The starting design is a 91-residue minibinder that rests its first and third helices, and the loop leading into the third, against the regulatory protein RecX from an Actinomycetes bacterium.

Target sequence: MSSEASFDELVELAVGRGLVYIGFRARTVLETQNKLIQKGIAEEVVQGAIARLIEMEYLDDRKFALSFVEDRRDLDGWGNSRIRTRLMALGAERDAIDAAFAVEDEETELRRAVAFLNGRLTQPAEQTAERRRAIGLLVRRGYTFETASDAIRAHARAHS

Starting design: SFEELIDRIGDEAFDRGGKVSLEEILEVVRILMRHATNRPGEVRSVGQFMRGIFRFNPLSPEERRRVAEEAVRNATPDNPKAAEAIARLLQ

Folding the sequences together gives this model.
């Protein structure tokens, strides 16, 4: 074994490390880049490995964002604002995020917000203080103030 | 959360190049079945995680059957689809 590895050899080793990292769960480009740098791999080698992983379609922030949106809605009941903020923090590109939200949504934000309230409230939020607390719950989950207000009204009508 | 559990286990395996023993795989399966539900996102996450394990840890036909049996043995009314997803990966 040579005591000195070429740049291409270092890139292929980093690709192998990246494949392990991605293999257990979908990752963004930024997550993978940061992980490899954290492990002490030189930035220029990491950039070469990232380019290869993208070329081989193992990294794809557009696919990541689509699945992320679906999962956060289904598993956590997040509204679009919170999902977008998290995708940005994970380093997904703006165009990938926008494309994920451009996909037609079979369930409206309003219906998801109502479903969230069904899981949190035993009684309709009718008094001003109750409405404010319910709005806060929904806004923290990423629903707009308008959607939160509409959801409270819809929930109350369904449970009157 | 289930996804946090998947992340933690995956990070531990990453530090070993993805290598785990058969006994560790069986224990991971028990943990996943205890916590997973039939929600599509969780079934997908379990499938992805187990595909990763099997990619980096080739199993004999007998070992694959043992893992599939463990998944089925630990299935509950709340997670039969997750158990089936694991078993199909091993066929």

On helix 1, Asp7 pairs with target Arg25 and Arg27, Asp15 pairs with target Lys39, and Phe14 lies between them on a helical surface. The binder's Ala13, Phe49 and Ile53 gather around Phe24 in a target loop, while its Glu3, Arg39 and Arg44 reach the target stretch from Asp71 to Leu75. All structures and binding outcomes here are predicted by computation, not measured.

The first design combines D7R+Q48E+F56L. Asp7 holds its two target arginines, while on helix 3 Gln48 hydrogen-bonds to the backbone of target Gly23 and Phe56 rests on target Val20. The predicted interface is far less stable, and no reliable pose emerges. An arginine facing two arginines could be repelled, though any of the replacements may contribute.

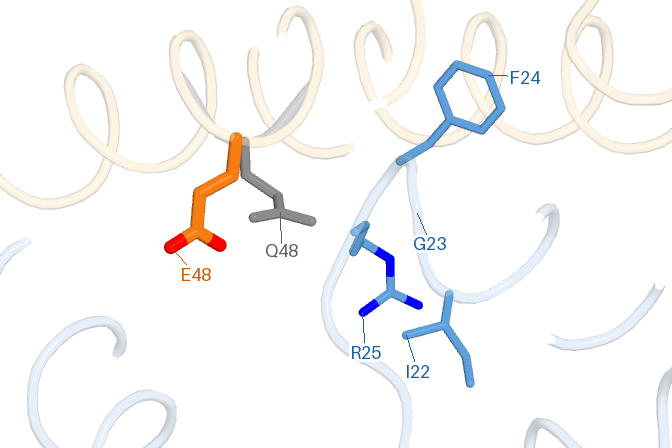
Q48E near target Gly23, Phe24 and Arg25, with the variant laid onto the earlier pose; in close-ups the old side chain is gray, the new one orange and target residues blue. Throughout, dashed lines are the polar contacts of just the one model drawn; the text follows the consensus of the predictions, so the two can differ.

A13M lengthens a small helix 1 side chain that touches target Phe24. The variant is predicted to bind better and becomes the current lead. Methionine meets the same ring, and its flexible, nonpolar chain probably fills the surrounding space more fully.

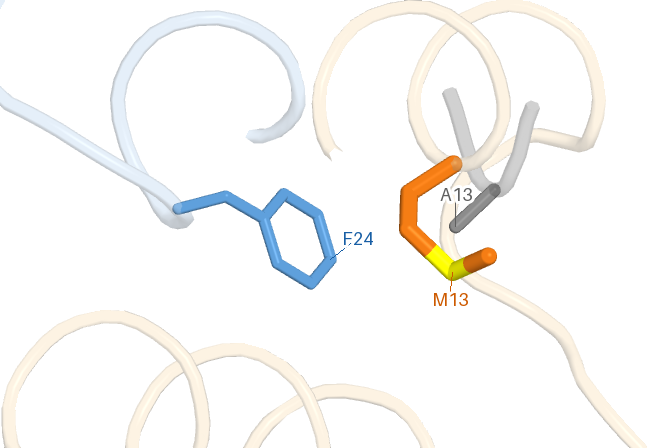
A13M beside target Phe24.

D7E+G18L+F56Y alters the aspartate bridging target Arg25 and Arg27, a loop glycine that grazes target Val20 and Phe24, and the phenylalanine lying against those same two. In the model, this binder grips far worse than the current lead. It finds no dependable placement, so contacts cannot show which replacement is responsible.

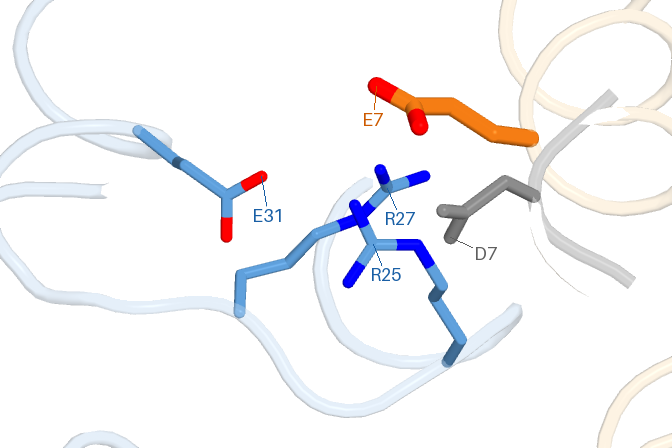
D7E with target Arg25, Arg27 and Glu31.

D11E extends a helix 1 acid that pairs with target Arg27 and Lys35. This makes for a better predicted binder, and it is carried forward alongside A13M. Both salt bridges remain, and the binder's Gln48 gains a hydrogen bond to the backbone of target Ile22. The extra methylene may let the acid reach its partners with less strain.

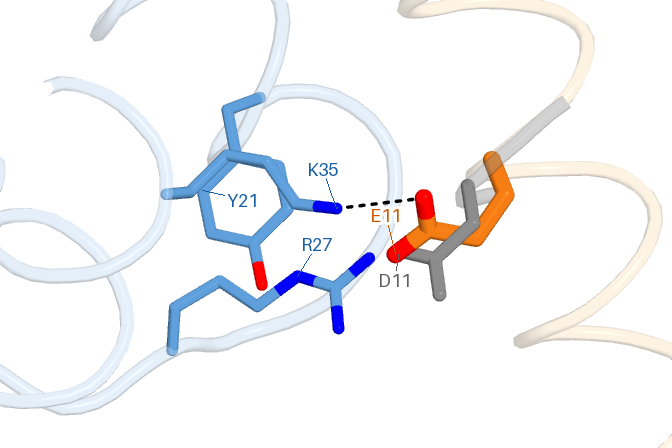
D11E with target Tyr21, Arg27 and Lys35.

In D15E+R44E+Q48F, Asp15 starts out paired with target Lys39, and Arg44 with target Glu70 and Asp71. Gln48 bonds to the target backbone at Ile22 and Gly23 and leans on target Arg25. The modelled interface is about as stable as before, so the current lead stays. Glu15 keeps its bridge, Glu44 sits near the like charge of Asp71, and Phe48 spreads over target Gly23, Phe24 and Arg25. Gains and losses may be cancelling.

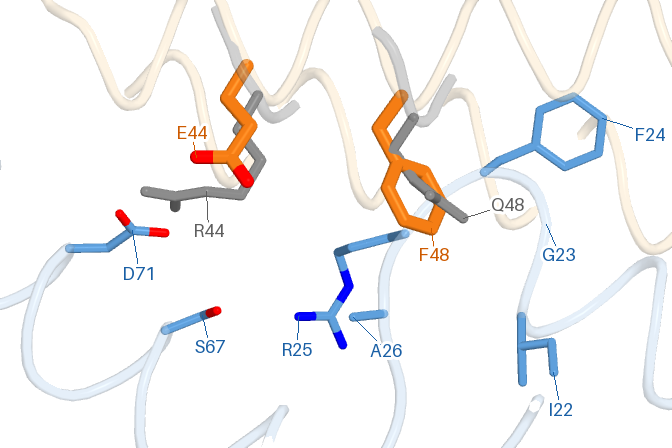
Q48F and R44E with the target's Ile22 to Ala26 stretch, Ser67 and Asp71.

G17L adds a side chain to a binder loop position that only brushes target Val20. The variant is expected to bind worse. Leucine reaches target Arg17, but the binder's Glu11 loses its bridge to target Arg27. The loop may need glycine's flexibility, or the added bulk may nudge helix 1 out of place.

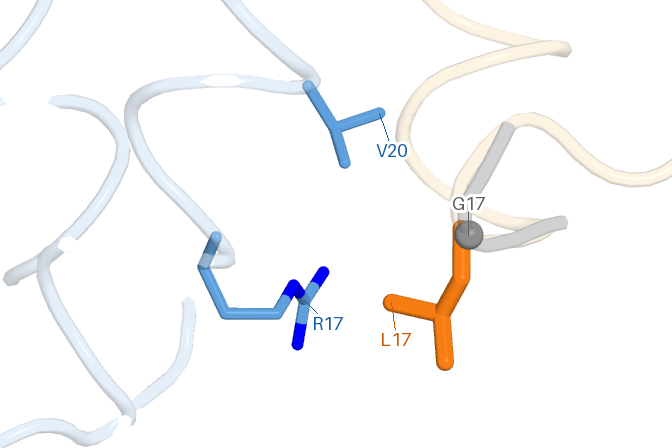
G17L near target Arg17 and Val20.

Q48E, now alone, puts an acid in place of the amide that bonds to the backbone of target Ile22 and Gly23. The predicted grip is much weaker. Glu48 scarcely reaches target Phe24 and the pose shifts: despite some new contacts elsewhere, the binder's Ile6 and Asp7 stop packing against target Arg25, and its Glu11 releases target Arg27. Glutamate cannot donate a hydrogen bond to a backbone carbonyl, and in this setting nothing seems to make up for the loss.

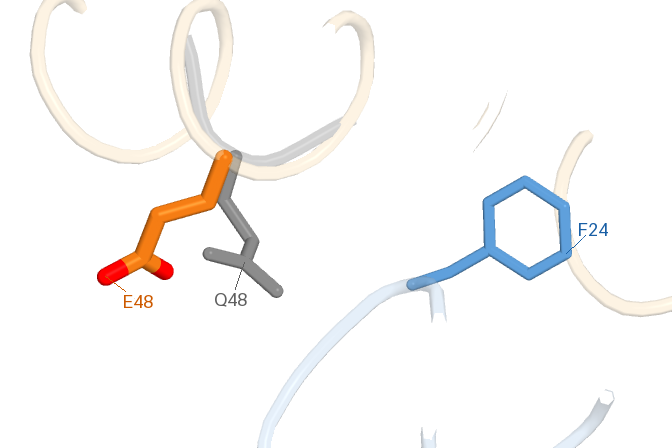
Q48E near target Phe24, with the old binder laid onto the new pose.

F56S removes the helix 3 ring that covers target Leu19, Val20 and Phe24. The computed result is a far worse binder. Serine makes only a glancing contact with Val20, and the binder's Ile6 leaves target Arg25. A small polar group probably leaves this hydrophobic patch uncovered.

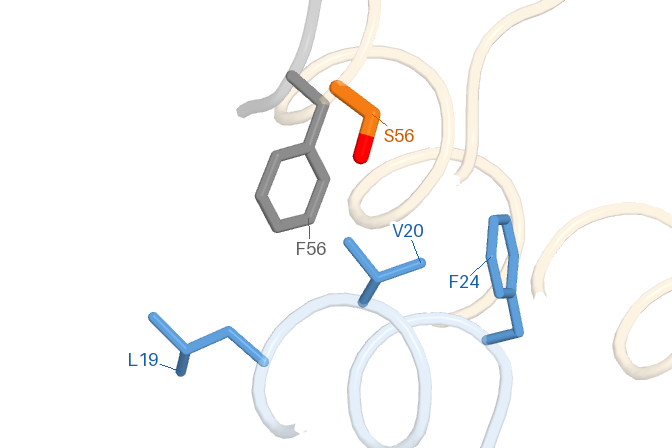
F56S with target Leu19, Val20 and Phe24.

E11D+F14E+Q48E shortens the acid pairing with target Arg27 and Lys35 and again replaces the backbone-bonding glutamine. It also removes Phe14, which lies across target Arg17, Val20, Tyr21, Lys35 and Lys39. The interface is predicted to be much less stable, with no trustworthy pose. Two of these replacements are already known to be unfavorable in the models, so the cost of a charge at position 14 cannot be separated out.

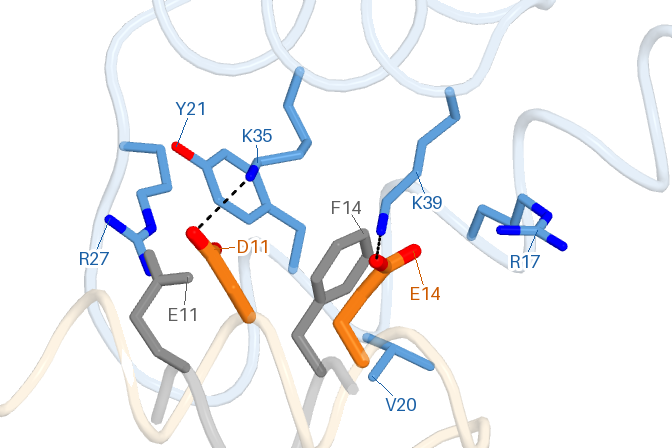
F14E and E11D with target Arg17, Val20, Tyr21, Arg27, Lys35 and Lys39.

F14A+G52H+F56I replaces both of the broadly packed rings at 14 and 56, along with a helix 3 glycine that skims target Gly23 and Phe24. Predicted binding falls sharply. His52 bonds to the backbone of target Val20 and packs against Gly23 and Phe24, but Ala14 no longer reaches target Arg17 or the lysines, and Ile56 hardly meets Val20. The binder's Gln48 also loses contacts. Reduced aromatic coverage is a likely cause, although crowding by the histidine remains possible.

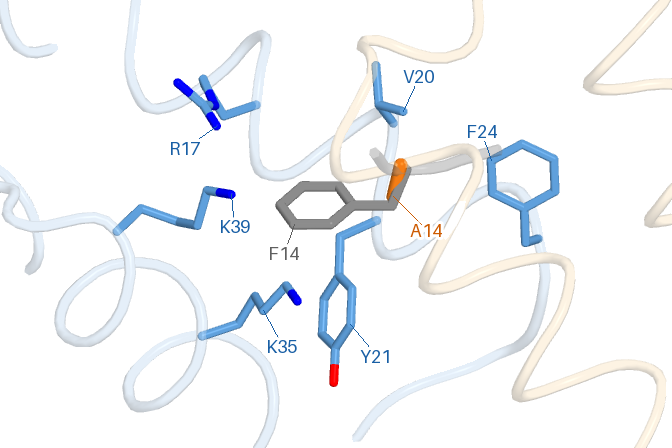
F14A with target Arg17, Val20, Tyr21, Phe24, Lys35 and Lys39.

R39P changes the loop arginine that hydrogen-bonds to the backbone of target Asp74 and lies against target Leu75. The modelled grip is far worse, and the binder has no settled position. Proline offers neither a long side chain nor a hydrogen-bond donor, and it may also distort the approach to helix 3.

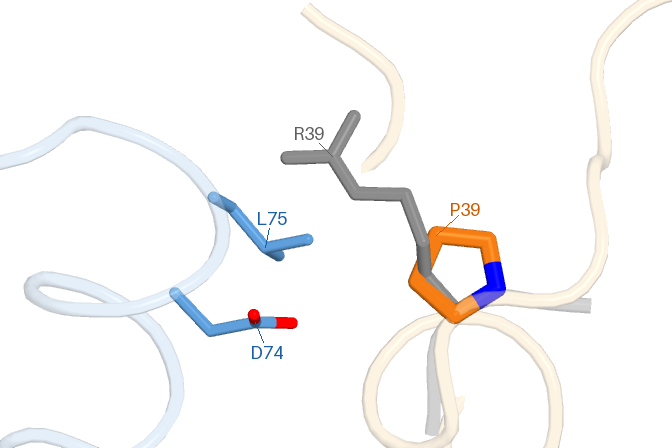
R39P near target Asp74 and Leu75, with the variant laid onto the earlier pose.

D15E, by itself, lengthens the acid paired with target Lys39. It yields a better predicted binder and joins A13M and D11E in the current lead. The salt bridge is the same one, so the contacts do not explain the gain. Glutamate's longer reach or greater preference for helices may help.

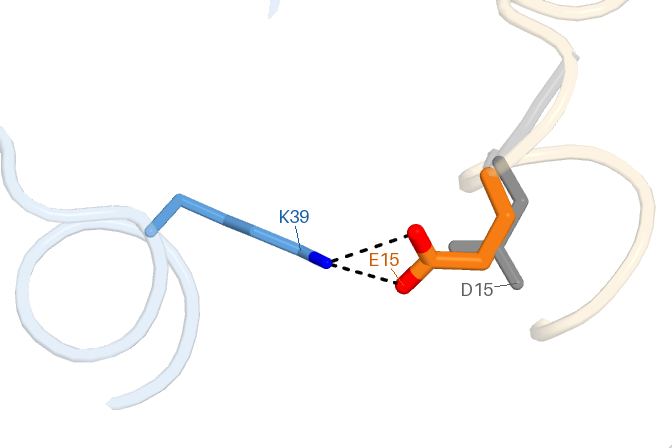
D15E with target Lys39.

R44Y replaces the helix 3 arginine that bridges target Glu70 and Asp71. The computed interface is far less stable. Tyrosine turns to target Leu75, while the binder's Glu3 loses target Arg72 and its Ile6 loses target Arg25. Because Glu44 is tolerated in an earlier combination, lost positive charge may be only part of the cause, with the bulky ring also displacing the binder.

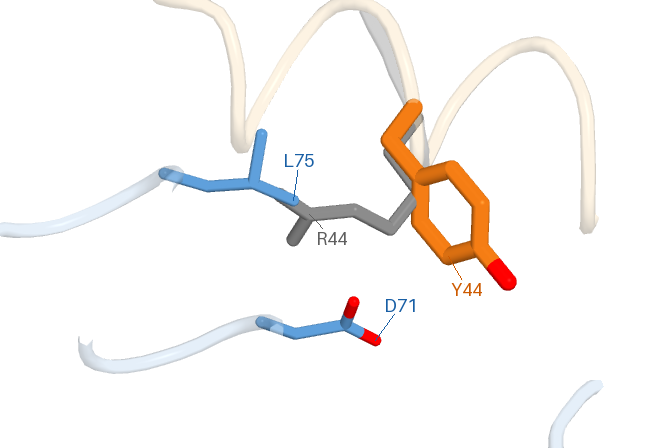
R44Y near target Asp71 and Leu75, with the old binder laid onto the new pose.

F49P takes away one of the side chains enclosing target Phe24. The variant is predicted to bind much worse, and no convincing pose is found. Proline both removes the aromatic contact and interrupts backbone hydrogen bonding within helix 3, and either could matter.

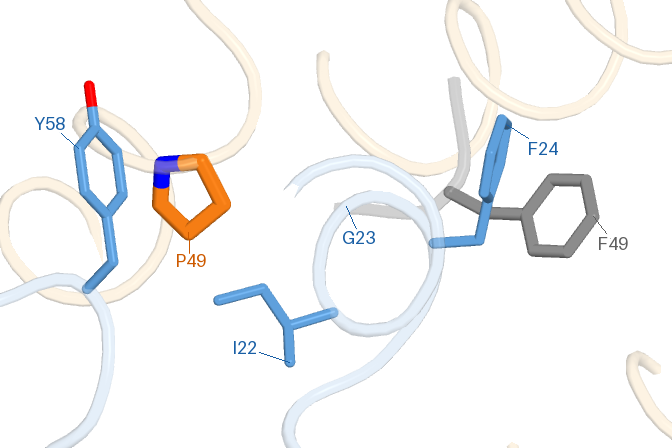
F49P near target Ile22, Gly23, Phe24 and Tyr58, with the variant laid onto the earlier pose.

P40R changes a proline at the start of helix 3 that only grazes target Asp74. The expected grip is about the same, and the replacement is not kept. Arginine does form a salt bridge with target Glu70, but such a pair may barely repay the cost of shedding water and giving up proline's rigidity.

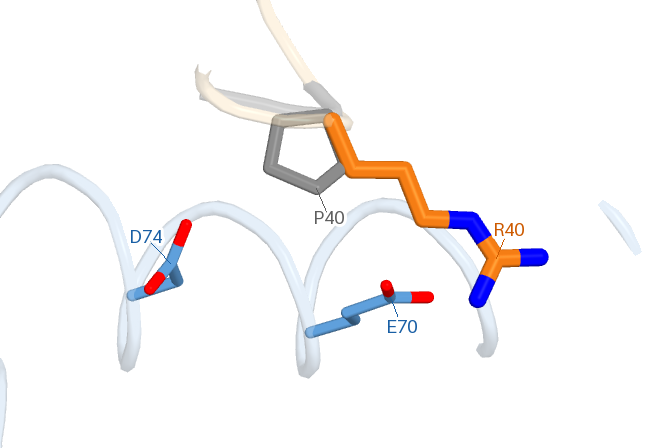
P40R with target Glu70 and Asp74.

F56N puts an amide where the binder's ring rests on target Val20 and Phe24. This makes for a far worse binder in the prediction. Asparagine hardly contacts either residue, and the binder's Arg39 loses a salt bridge to target Asp74. As with serine, a smaller polar side chain seems unable to cover the patch.

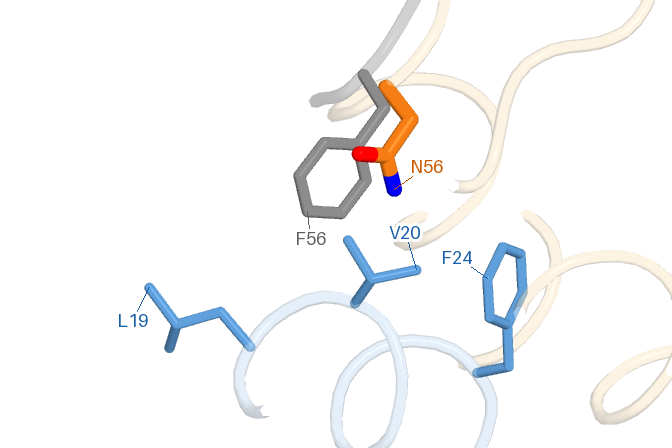
F56N with target Leu19, Val20 and Phe24.

E11Y exchanges the acid between target Arg27 and Lys35 for an aromatic ring. The modelled interface is less stable. Tyrosine forms neither salt bridge and just brushes Lys35, which suggests that this site values negative charge over bulk.

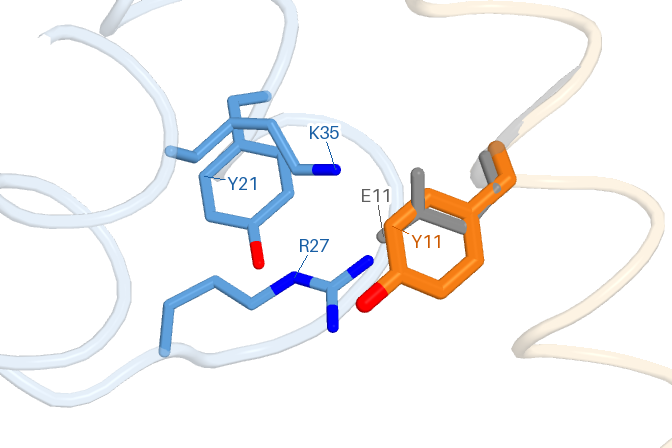
E11Y with target Tyr21, Arg27 and Lys35.

P40R+S45Q+Q48E makes three replacements along helix 3. Pro40 skims target Asp74, Ser45 has no lasting contact, and Gln48 bonds to the backbone of target Ile22 and leans on target Arg25. The variant is predicted to bind better and becomes the current lead. Arg40 bridges target Glu70 and Asp74, taking over partners that the binder's Arg44 and Arg39 no longer bridge, and Gln45 hydrogen-bonds to target Asp71. Glu48 has only faint contact with target Gly23 and Phe24. Tested singly, P40R is neutral and Q48E very unfavorable, while S45Q is never tested alone, so the gain belongs to the combination. A firmer hold on the acidic stretch may make Gln48's bond dispensable.

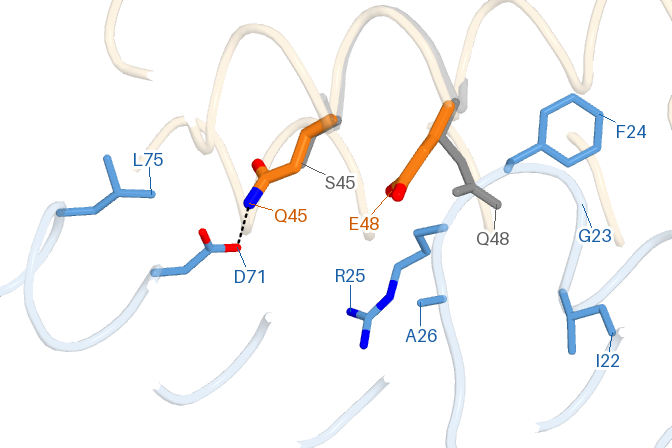
Q48E and S45Q with the target's Ile22 to Ala26 stretch, Asp71 and Leu75.

The best design overall therefore carries D11E+A13M+D15E+P40R+S45Q+Q48E. It is predicted to bind far better than the starting design, with a confidently modelled interface.

Final design: SFEELIDRIGEEMFERGGKVSLEEILEVVRILMRHATNRRGEVRQVGEFMRGIFRFNPLSPEERRRVAEEAVRNATPDNPKAAEAIARLLQ

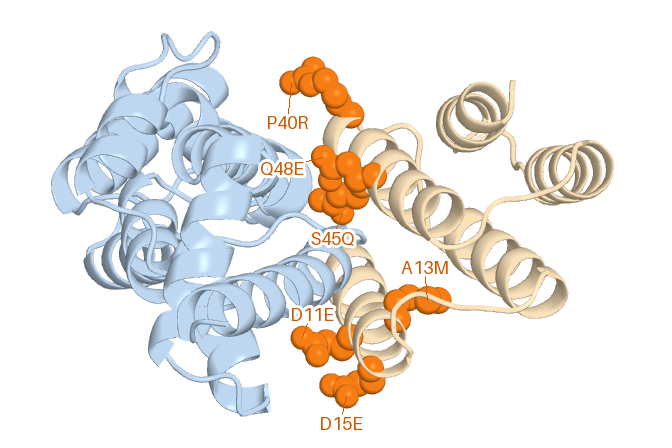
The whole final complex, with the target pale blue, the binder pale orange and side chains that differ from the start as orange spheres.

For this target, the predictions favor a hydrophobic center flanked by complementary charges. The center covers target Val20 and Phe24 using the binder's Met13, Phe14, Phe49, Ile53 and Phe56. The evidence is most direct for methionine over alanine at 13 and for phenylalanine over small polar residues at 56, while Phe14 is changed only in combinations and Ile53 not at all. Helix 1 does best with acids facing the target's basic residues: Asp7 toward Arg25 and Arg27, Glu11 toward Arg27 and Lys35, and Glu15 toward Lys39. Toward the target's Glu70 to Leu75 stretch, the favored binder set is Arg39, Arg40, Arg44 and Gln45.

The models argue against proline at binder positions 39 and 49, tyrosine at 11 and 44, and leucine at 17. They also disfavor giving up Gln48 for glutamate on its own, since that replacement appears in an improved design only alongside Arg40 and Gln45.